# Reshaping a nanobody against a Clostridium DUF960 protein

The surface this nanobody covers combines helices, strands and loops, with acidic side chains near a patch of aromatic and aliphatic ones. It belongs to a DUF960 domain-containing protein from Clostridium, and the sequence may represent just one domain. Every structure and binding effect described here is computed, and none is measured at the bench.

Target: MFDNKRYITIGIHESVDEEIQMEIWNIIDELKSMNNFHMDYLQVFELKTIENTKEFNNVYNQEVVHFQEQPEYRQQIFLKVDNPVNVKIYVIDDSEHTVMMKASEY

Starting nanobody: QVQLQESGGGLVQPGGSLRLSCAASGTDLSISQNGWYRQAPGKERELVASIDSRGKEYYAESVEGRFTISRDNVKNTLYLQMNSLKPEDTAMYYCRDYRYNSWGQGTQVTVSS

Co-folded model of the target and the binder:
Amino acid sequence: MFDNKRYITIGIHESVDEEIQMEIWNIIDELKSMNNFHMDYLQVFELKTIENTKEFNNVYNQEVVHFQEQPEYRQQIFLKVDNPVNVKIYVIDDSEHTVMMKASEY
Amino acid sequence: QVQLQESGGGLVQPGGSLRLSCAASGTDLSISQNGWYRQAPGKERELVASIDSRGKEYYAESVEGRFTISRDNVKNTLYLQMNSLKPEDTAMYYCRDYRYNSWGQGTQVTVSS
Repeated sequence: MFDNKRYITIGIHESVDEEIQMEIWNIIDELKSMNNFHMDYLQVFELKTIENTKEFNNVYNQEVVHFQEQPEYRQQIFLKVDNPVNVKIYVIDDSEHTVMMKASEY
Repeated sequence: QVQLQESGGGLVQPGGSLRLSCAASGTDLSISQNGWYRQAPGKERELVASIDSRGKEYYAESVEGRFTISRDNVKNTLYLQMNSLKPEDTAMYYCRDYRYNSWGQGTQVTVSS
């Protein structure tokens, strides 16, 4: 799973900084390294900008909620990036390719 | 069961240094985001520094350049090196593992003459 060549869509290229793309790919690589973890063919990433809060003390500006449905798995990841965005992203294994796309492009 | 144990706090004079440790069991710190928070009396708990699974470090503006977060993946231990300490750094310091949303019990840092 997720062992094929990696591609991004035009929508990703145009609206999601390379820094954020790299973070998403790093999450995929971390999942692949997890012992006894079965990756679903569809990985979902909900990206939301973080407003200034006292708790986060301006350390982060990007939230990433990652999940898959089968088996159920969810994690929340906080980042500081140059250009935070609000977007829903899919990373899909179609057995021949690994593709990062906006959910709106699916 | 996830367990986090902080140590290394104490009393130190302004300008001094301390190194905090957070030993973890029941979780692998190397595959998650981890952080140090602090809470001074009468204040809300606030994030001080964090480190992600790839080793990227994040700092609050008030400690950047003075504090250094690090992780020893072999010992499964999170560190906070605190240099140039100020009275404002006086607080209970907690480590957090984000994967399981687990917290330690805290270690007191007191900076005073």

Residues are numbered sequentially along each chain, not by an antibody scheme. Each variant is built on the current lead, the best design so far, and compared with it. The first lead is the starting nanobody, which the model cannot place reliably on the target.

## R99P

R99P, in CDR3, scores about level with the starting design, which remains the lead. The proline makes no persistent contact with the target, and without a reliable starting pose there is no telling what the arginine was doing.

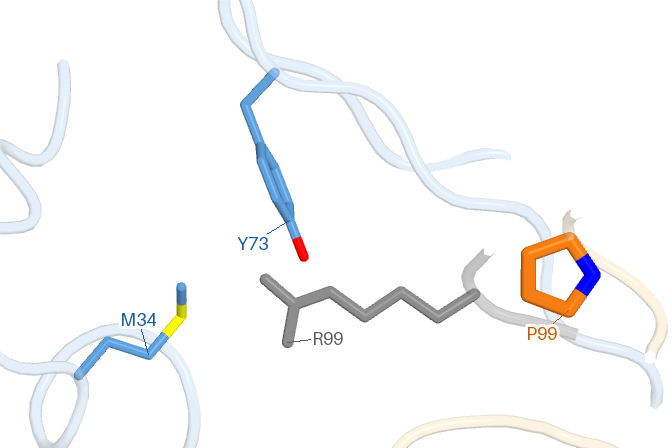
R99P near target M34 and Y73, with the old side chain in gray, the new one in orange and target residues in blue, as in all the close-ups. Only one of the repeated predictions is pictured each time, with dashes for its possible hydrogen bonds; the text goes by what most predictions agree on, which may be fewer bonds.

## S50Y

S50Y, in CDR2, scores below the current lead and is dropped. The binding position is uncertain with either the small serine or the bulky tyrosine, so contacts cannot explain the decline.

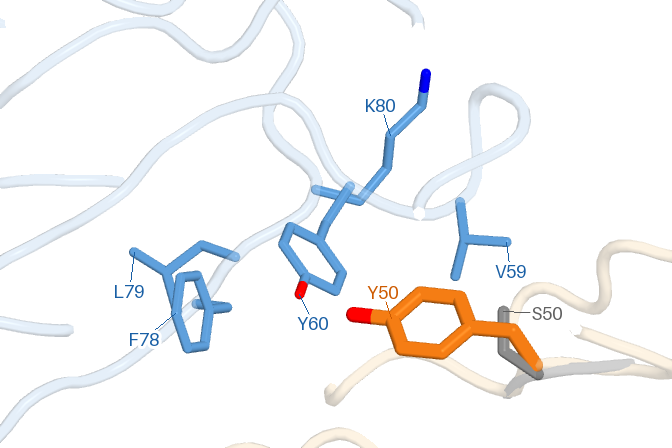
S50Y beside target V59, Y60 and F78, with the old binder laid onto the new pose.

## S53G + R96Q

With S53G in CDR2 and R96Q in CDR3, the nanobody is more likely to bind, by the model, and both mutations are carried forward. A defined pose emerges, in which G53 just grazes target E30 and Q96 has no lasting target contact. One mutation adds backbone flexibility and the other removes a positive charge, but neither can be credited alone.

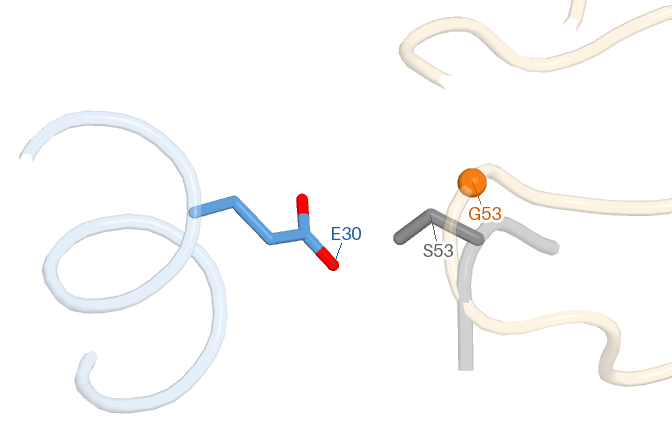
S53G with target E30.

## S50T + Y98W

Pairing S50T in CDR2 with Y98W in CDR3 gives a variant that scores far below the current lead. In the lead, binder S50 and Y98 both hydrogen-bond to target Y60, and Y98 also rests against Y60 and F78. The variant has no dependable pose. Both replacements are larger and may crowd this shared site, though their effects cannot be separated here.

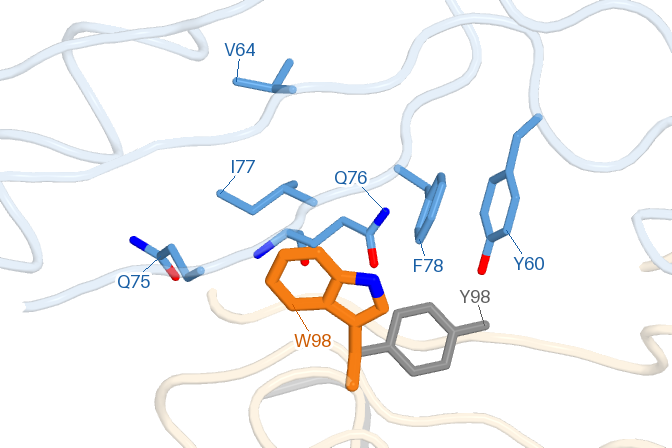
Y98W near target Y60 and F78, with the variant laid onto the earlier design's pose.

## Y58L

Y58L, in CDR2, makes binding far more likely, by the model, and becomes the current lead. The tyrosine lay against target Y60, L79 and K80. Leucine keeps Y60 and K80 and trades L79 for V59. Its branched, nonpolar side chain probably fits this patch more snugly than a long, flat ring does.

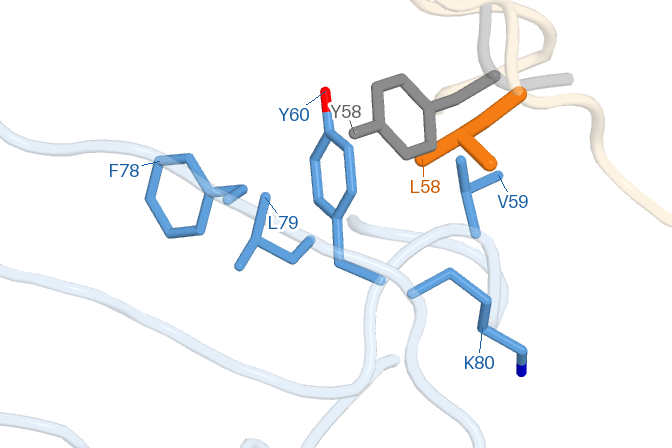
Y58L among target V59, Y60, L79 and K80.

## R54Y

The CDR2 mutation R54Y scores below the current lead and is not kept. Binder R54 forms salt bridges with target E23 and E30 and leans on N26. Tyrosine still touches N26 and hydrogen-bonds to its backbone, but that apparently does not make up for losing a positive charge beside an acidic helix.

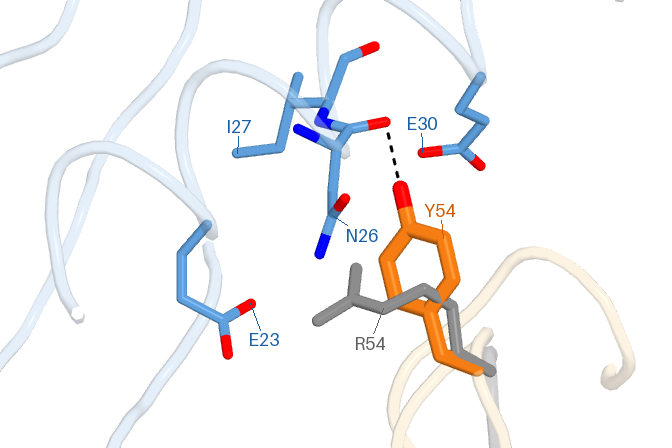
R54Y facing target E23, N26 and E30.

## G53T

G53T, in CDR2, scores above the current lead and takes its place. The glycine has no consistent target contact in the outgoing lead, whereas threonine hydrogen-bonds to target E30. A hydroxyl is a good partner for a carboxylate, and this added bond plausibly explains the gain.

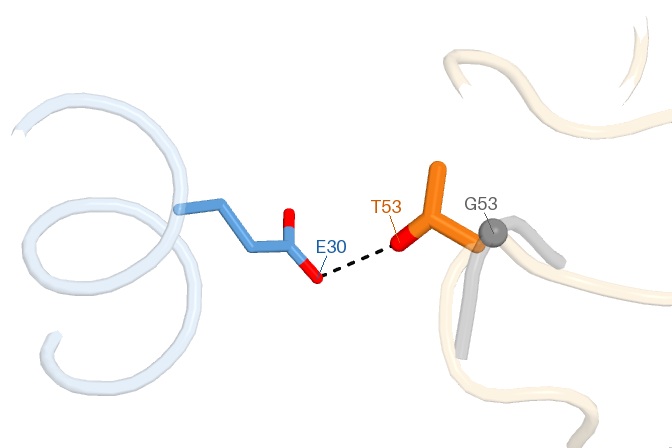
G53T next to target E30.

## L58T

L58T leaves the nanobody far less likely to bind, by the model, so leucine stays. Binder L58 nestles against target V59, Y60 and K80, but with threonine the pose becomes uncertain. The shorter, more polar side chain probably covers this patch poorly.

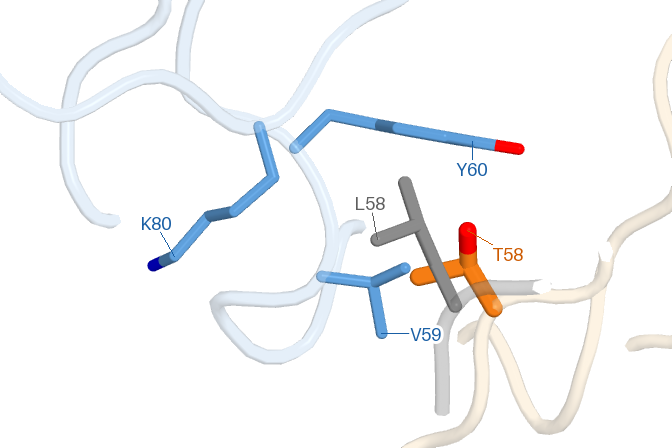
L58T with target V59, Y60 and K80.

## L58F + Y98R

Together, L58F in CDR2 and Y98R in CDR3 score far below the current lead. Phenylalanine touches target Y60, L79 and K80, as the original tyrosine did, and gives up V59. Arginine at 98 still meets target F78 but loses both the packing and the hydrogen bond with Y60.

Elsewhere, binder K56 gains a salt bridge to target E23, while binder R45 loses its bridge to target E55. These shifts suggest a wider rearrangement, which either mutation could drive.

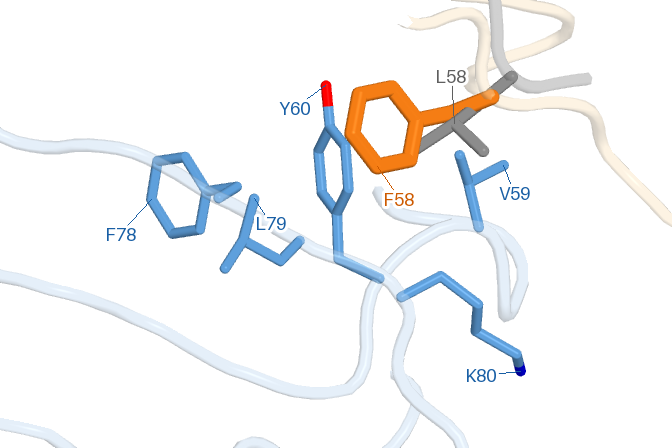
L58F among target V59, Y60, L79 and K80.

## L58A

Trimming the side chain with L58A yields a variant that scores far below the current lead. The model can no longer settle on a pose. Alanine is nonpolar but probably too short to span target V59, Y60 and K80 as leucine does, which suggests that size matters here as well as hydrophobicity.

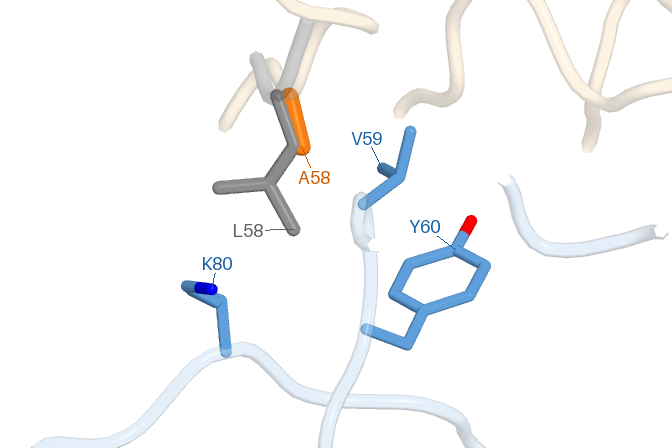
L58A with target V59, Y60 and K80.

## Y98W

On its own, Y98W makes binding far less likely, by the model, and is discarded. Binder Y98 sits against target Y60 and F78 and hydrogen-bonds to Y60, while the tryptophan variant has no reliable placement. Aromatic character is evidently not enough: the larger ring system lacks the hydroxyl and may fit badly. This mutation could account for the earlier S50T + Y98W result, leaving the effect of S50T unknown.

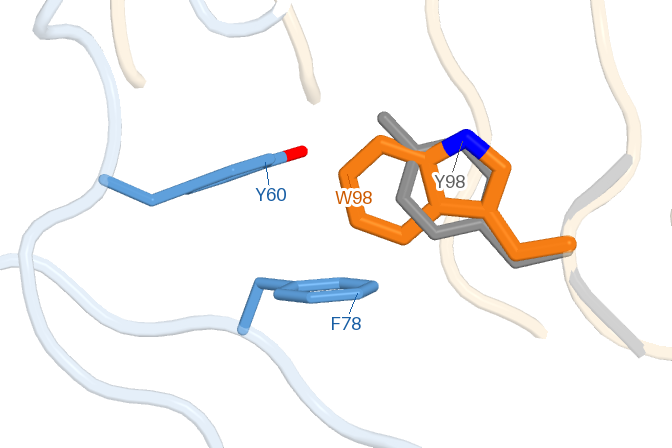
Y98W beside target Y60 and F78, with the variant laid onto the earlier design's pose.

## Q33K + R99Y

Q33K in CDR1, combined with R99Y in CDR3, scores far below the current lead. In the lead, binder Q33 lies along target I77 and F78 and hydrogen-bonds to the F78 backbone, while binder R99 hydrogen-bonds to target Y73. The variant loses its defined pose. Both mutations alter contacts with the target's strands, so either could be responsible.

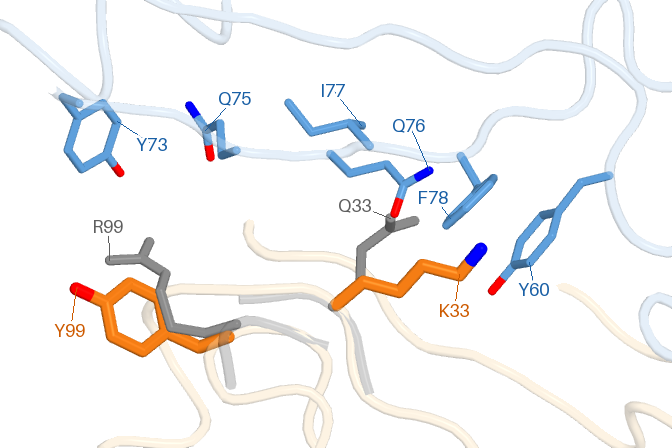
Q33K and R99Y near target Y73, I77 and F78, with the variant laid onto the earlier design's pose.

## S50Y + Y98H

By the model, the variant carrying S50Y in CDR2 and Y98H in CDR3 is far less likely to bind than the current lead. Binder S50 and Y98 each touch and hydrogen-bond to target Y60, and no trustworthy pose survives their replacement. Tyrosine may be too large at 50, or histidine too short at 98.

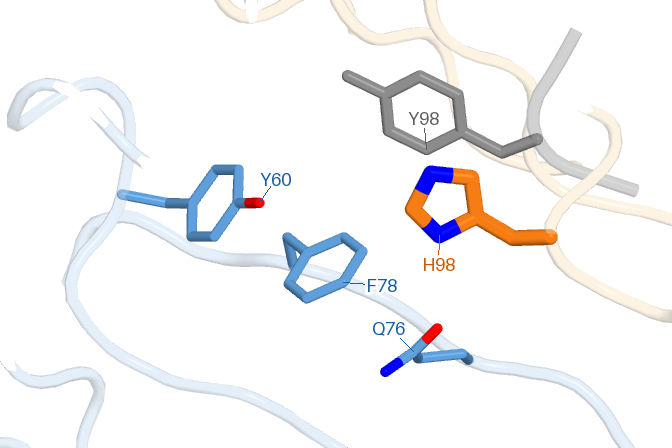
Y98H near target Y60, Q76 and F78.

## Q33L

The single CDR1 mutation Q33L scores far below the current lead, and the pose becomes uncertain. Leucine might seem suited to the nonpolar target residues I77 and F78, but it cannot reproduce glutamine's hydrogen bond to the F78 backbone. The inference is that this site needs the amide as well as close packing.

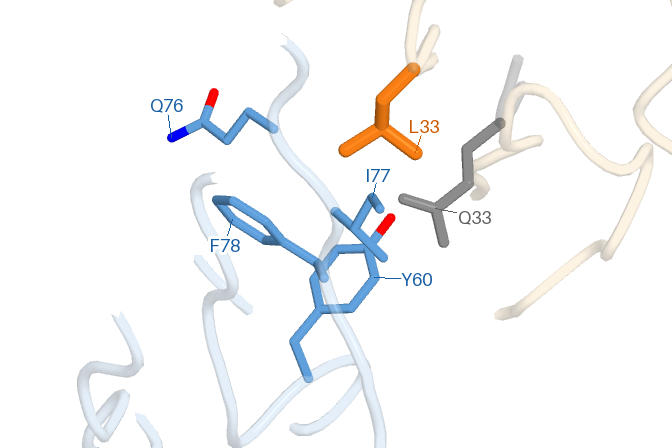
Q33L alongside target I77 and F78.

## R54K + Y59R

Two CDR2 mutations, R54K and Y59R, together score far below the current lead. Lysine keeps the contact with target N26 but, despite its charge, loses arginine's salt bridge to E23. Binder residue 59 only brushes target V59, whether as tyrosine or arginine. The lost bridge is a plausible cause, though Y59R may also contribute.

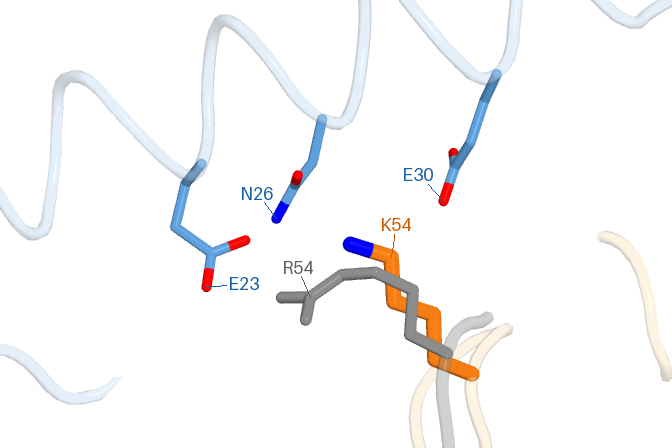
R54K facing target E23, N26 and E30.

## Y59R + Y98F

With Y59R in CDR2 and Y98F in CDR3, binding is far less likely, by the model, and no dependable pose remains. Phenylalanine retains the ring that meets target Y60 and F78 but lacks the hydroxyl for bonding to Y60. Binder Y59 has only a glancing contact with target V59, yet Y59R appears in this decline and the previous one, so the hydroxyl cannot be singled out.

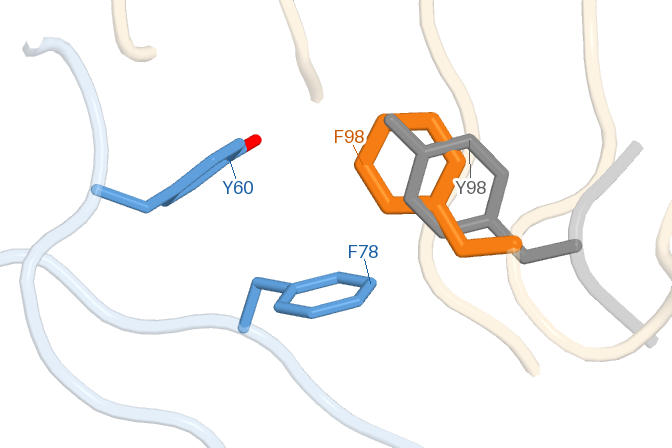
Y98F beside target Y60 and F78.

## The resulting design

The best design overall is the lead established by G53T. It differs from the start by S53T + Y58L + R96Q, scores far above it, and has a confidently predicted interface.

Final nanobody: QVQLQESGGGLVQPGGSLRLSCAASGTDLSISQNGWYRQAPGKERELVASIDTRGKELYAESVEGRFTISRDNVKNTLYLQMNSLKPEDTAMYYCQDYRYNSWGQGTQVTVSS

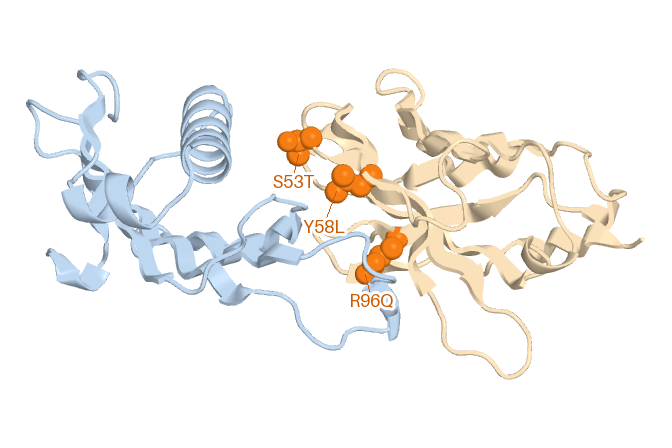
The whole final complex, with the target in pale blue, the binder in pale orange and side chains that differ from the start as orange spheres.

## What this target wants from a binder

The predictions favor a close fit around target Y60, with a small hydroxyl-bearing residue at binder position 50, leucine at 58 and tyrosine at 98. Along the target's strands, they favor glutamine at binder 33 to meet I77 and F78 and bond to the backbone. Binder R99 adds a hydrogen bond to target Y73, although its importance is unsettled. At the acidic helix, they favor threonine at binder 53 for E30 and arginine at 54 for E23.

The framework also carries part of the modelled interface, though none of these residues is mutated here. Binder L47 lies against target F56, V59 and Y60 and makes backbone hydrogen bonds with E55 and N57. Binder R45 pairs with target E55, while binder Y37, E44 and E46 touch target E55, K54 and N57, respectively.

The predictions argue against small residues or a return to tyrosine at binder 58, tryptophan at 98, leucine at 33, and tyrosine at 50 or 54. Other replacements at 98, along with R54K and Y59R, fare poorly but appear only in pairs, so the case against each is weaker.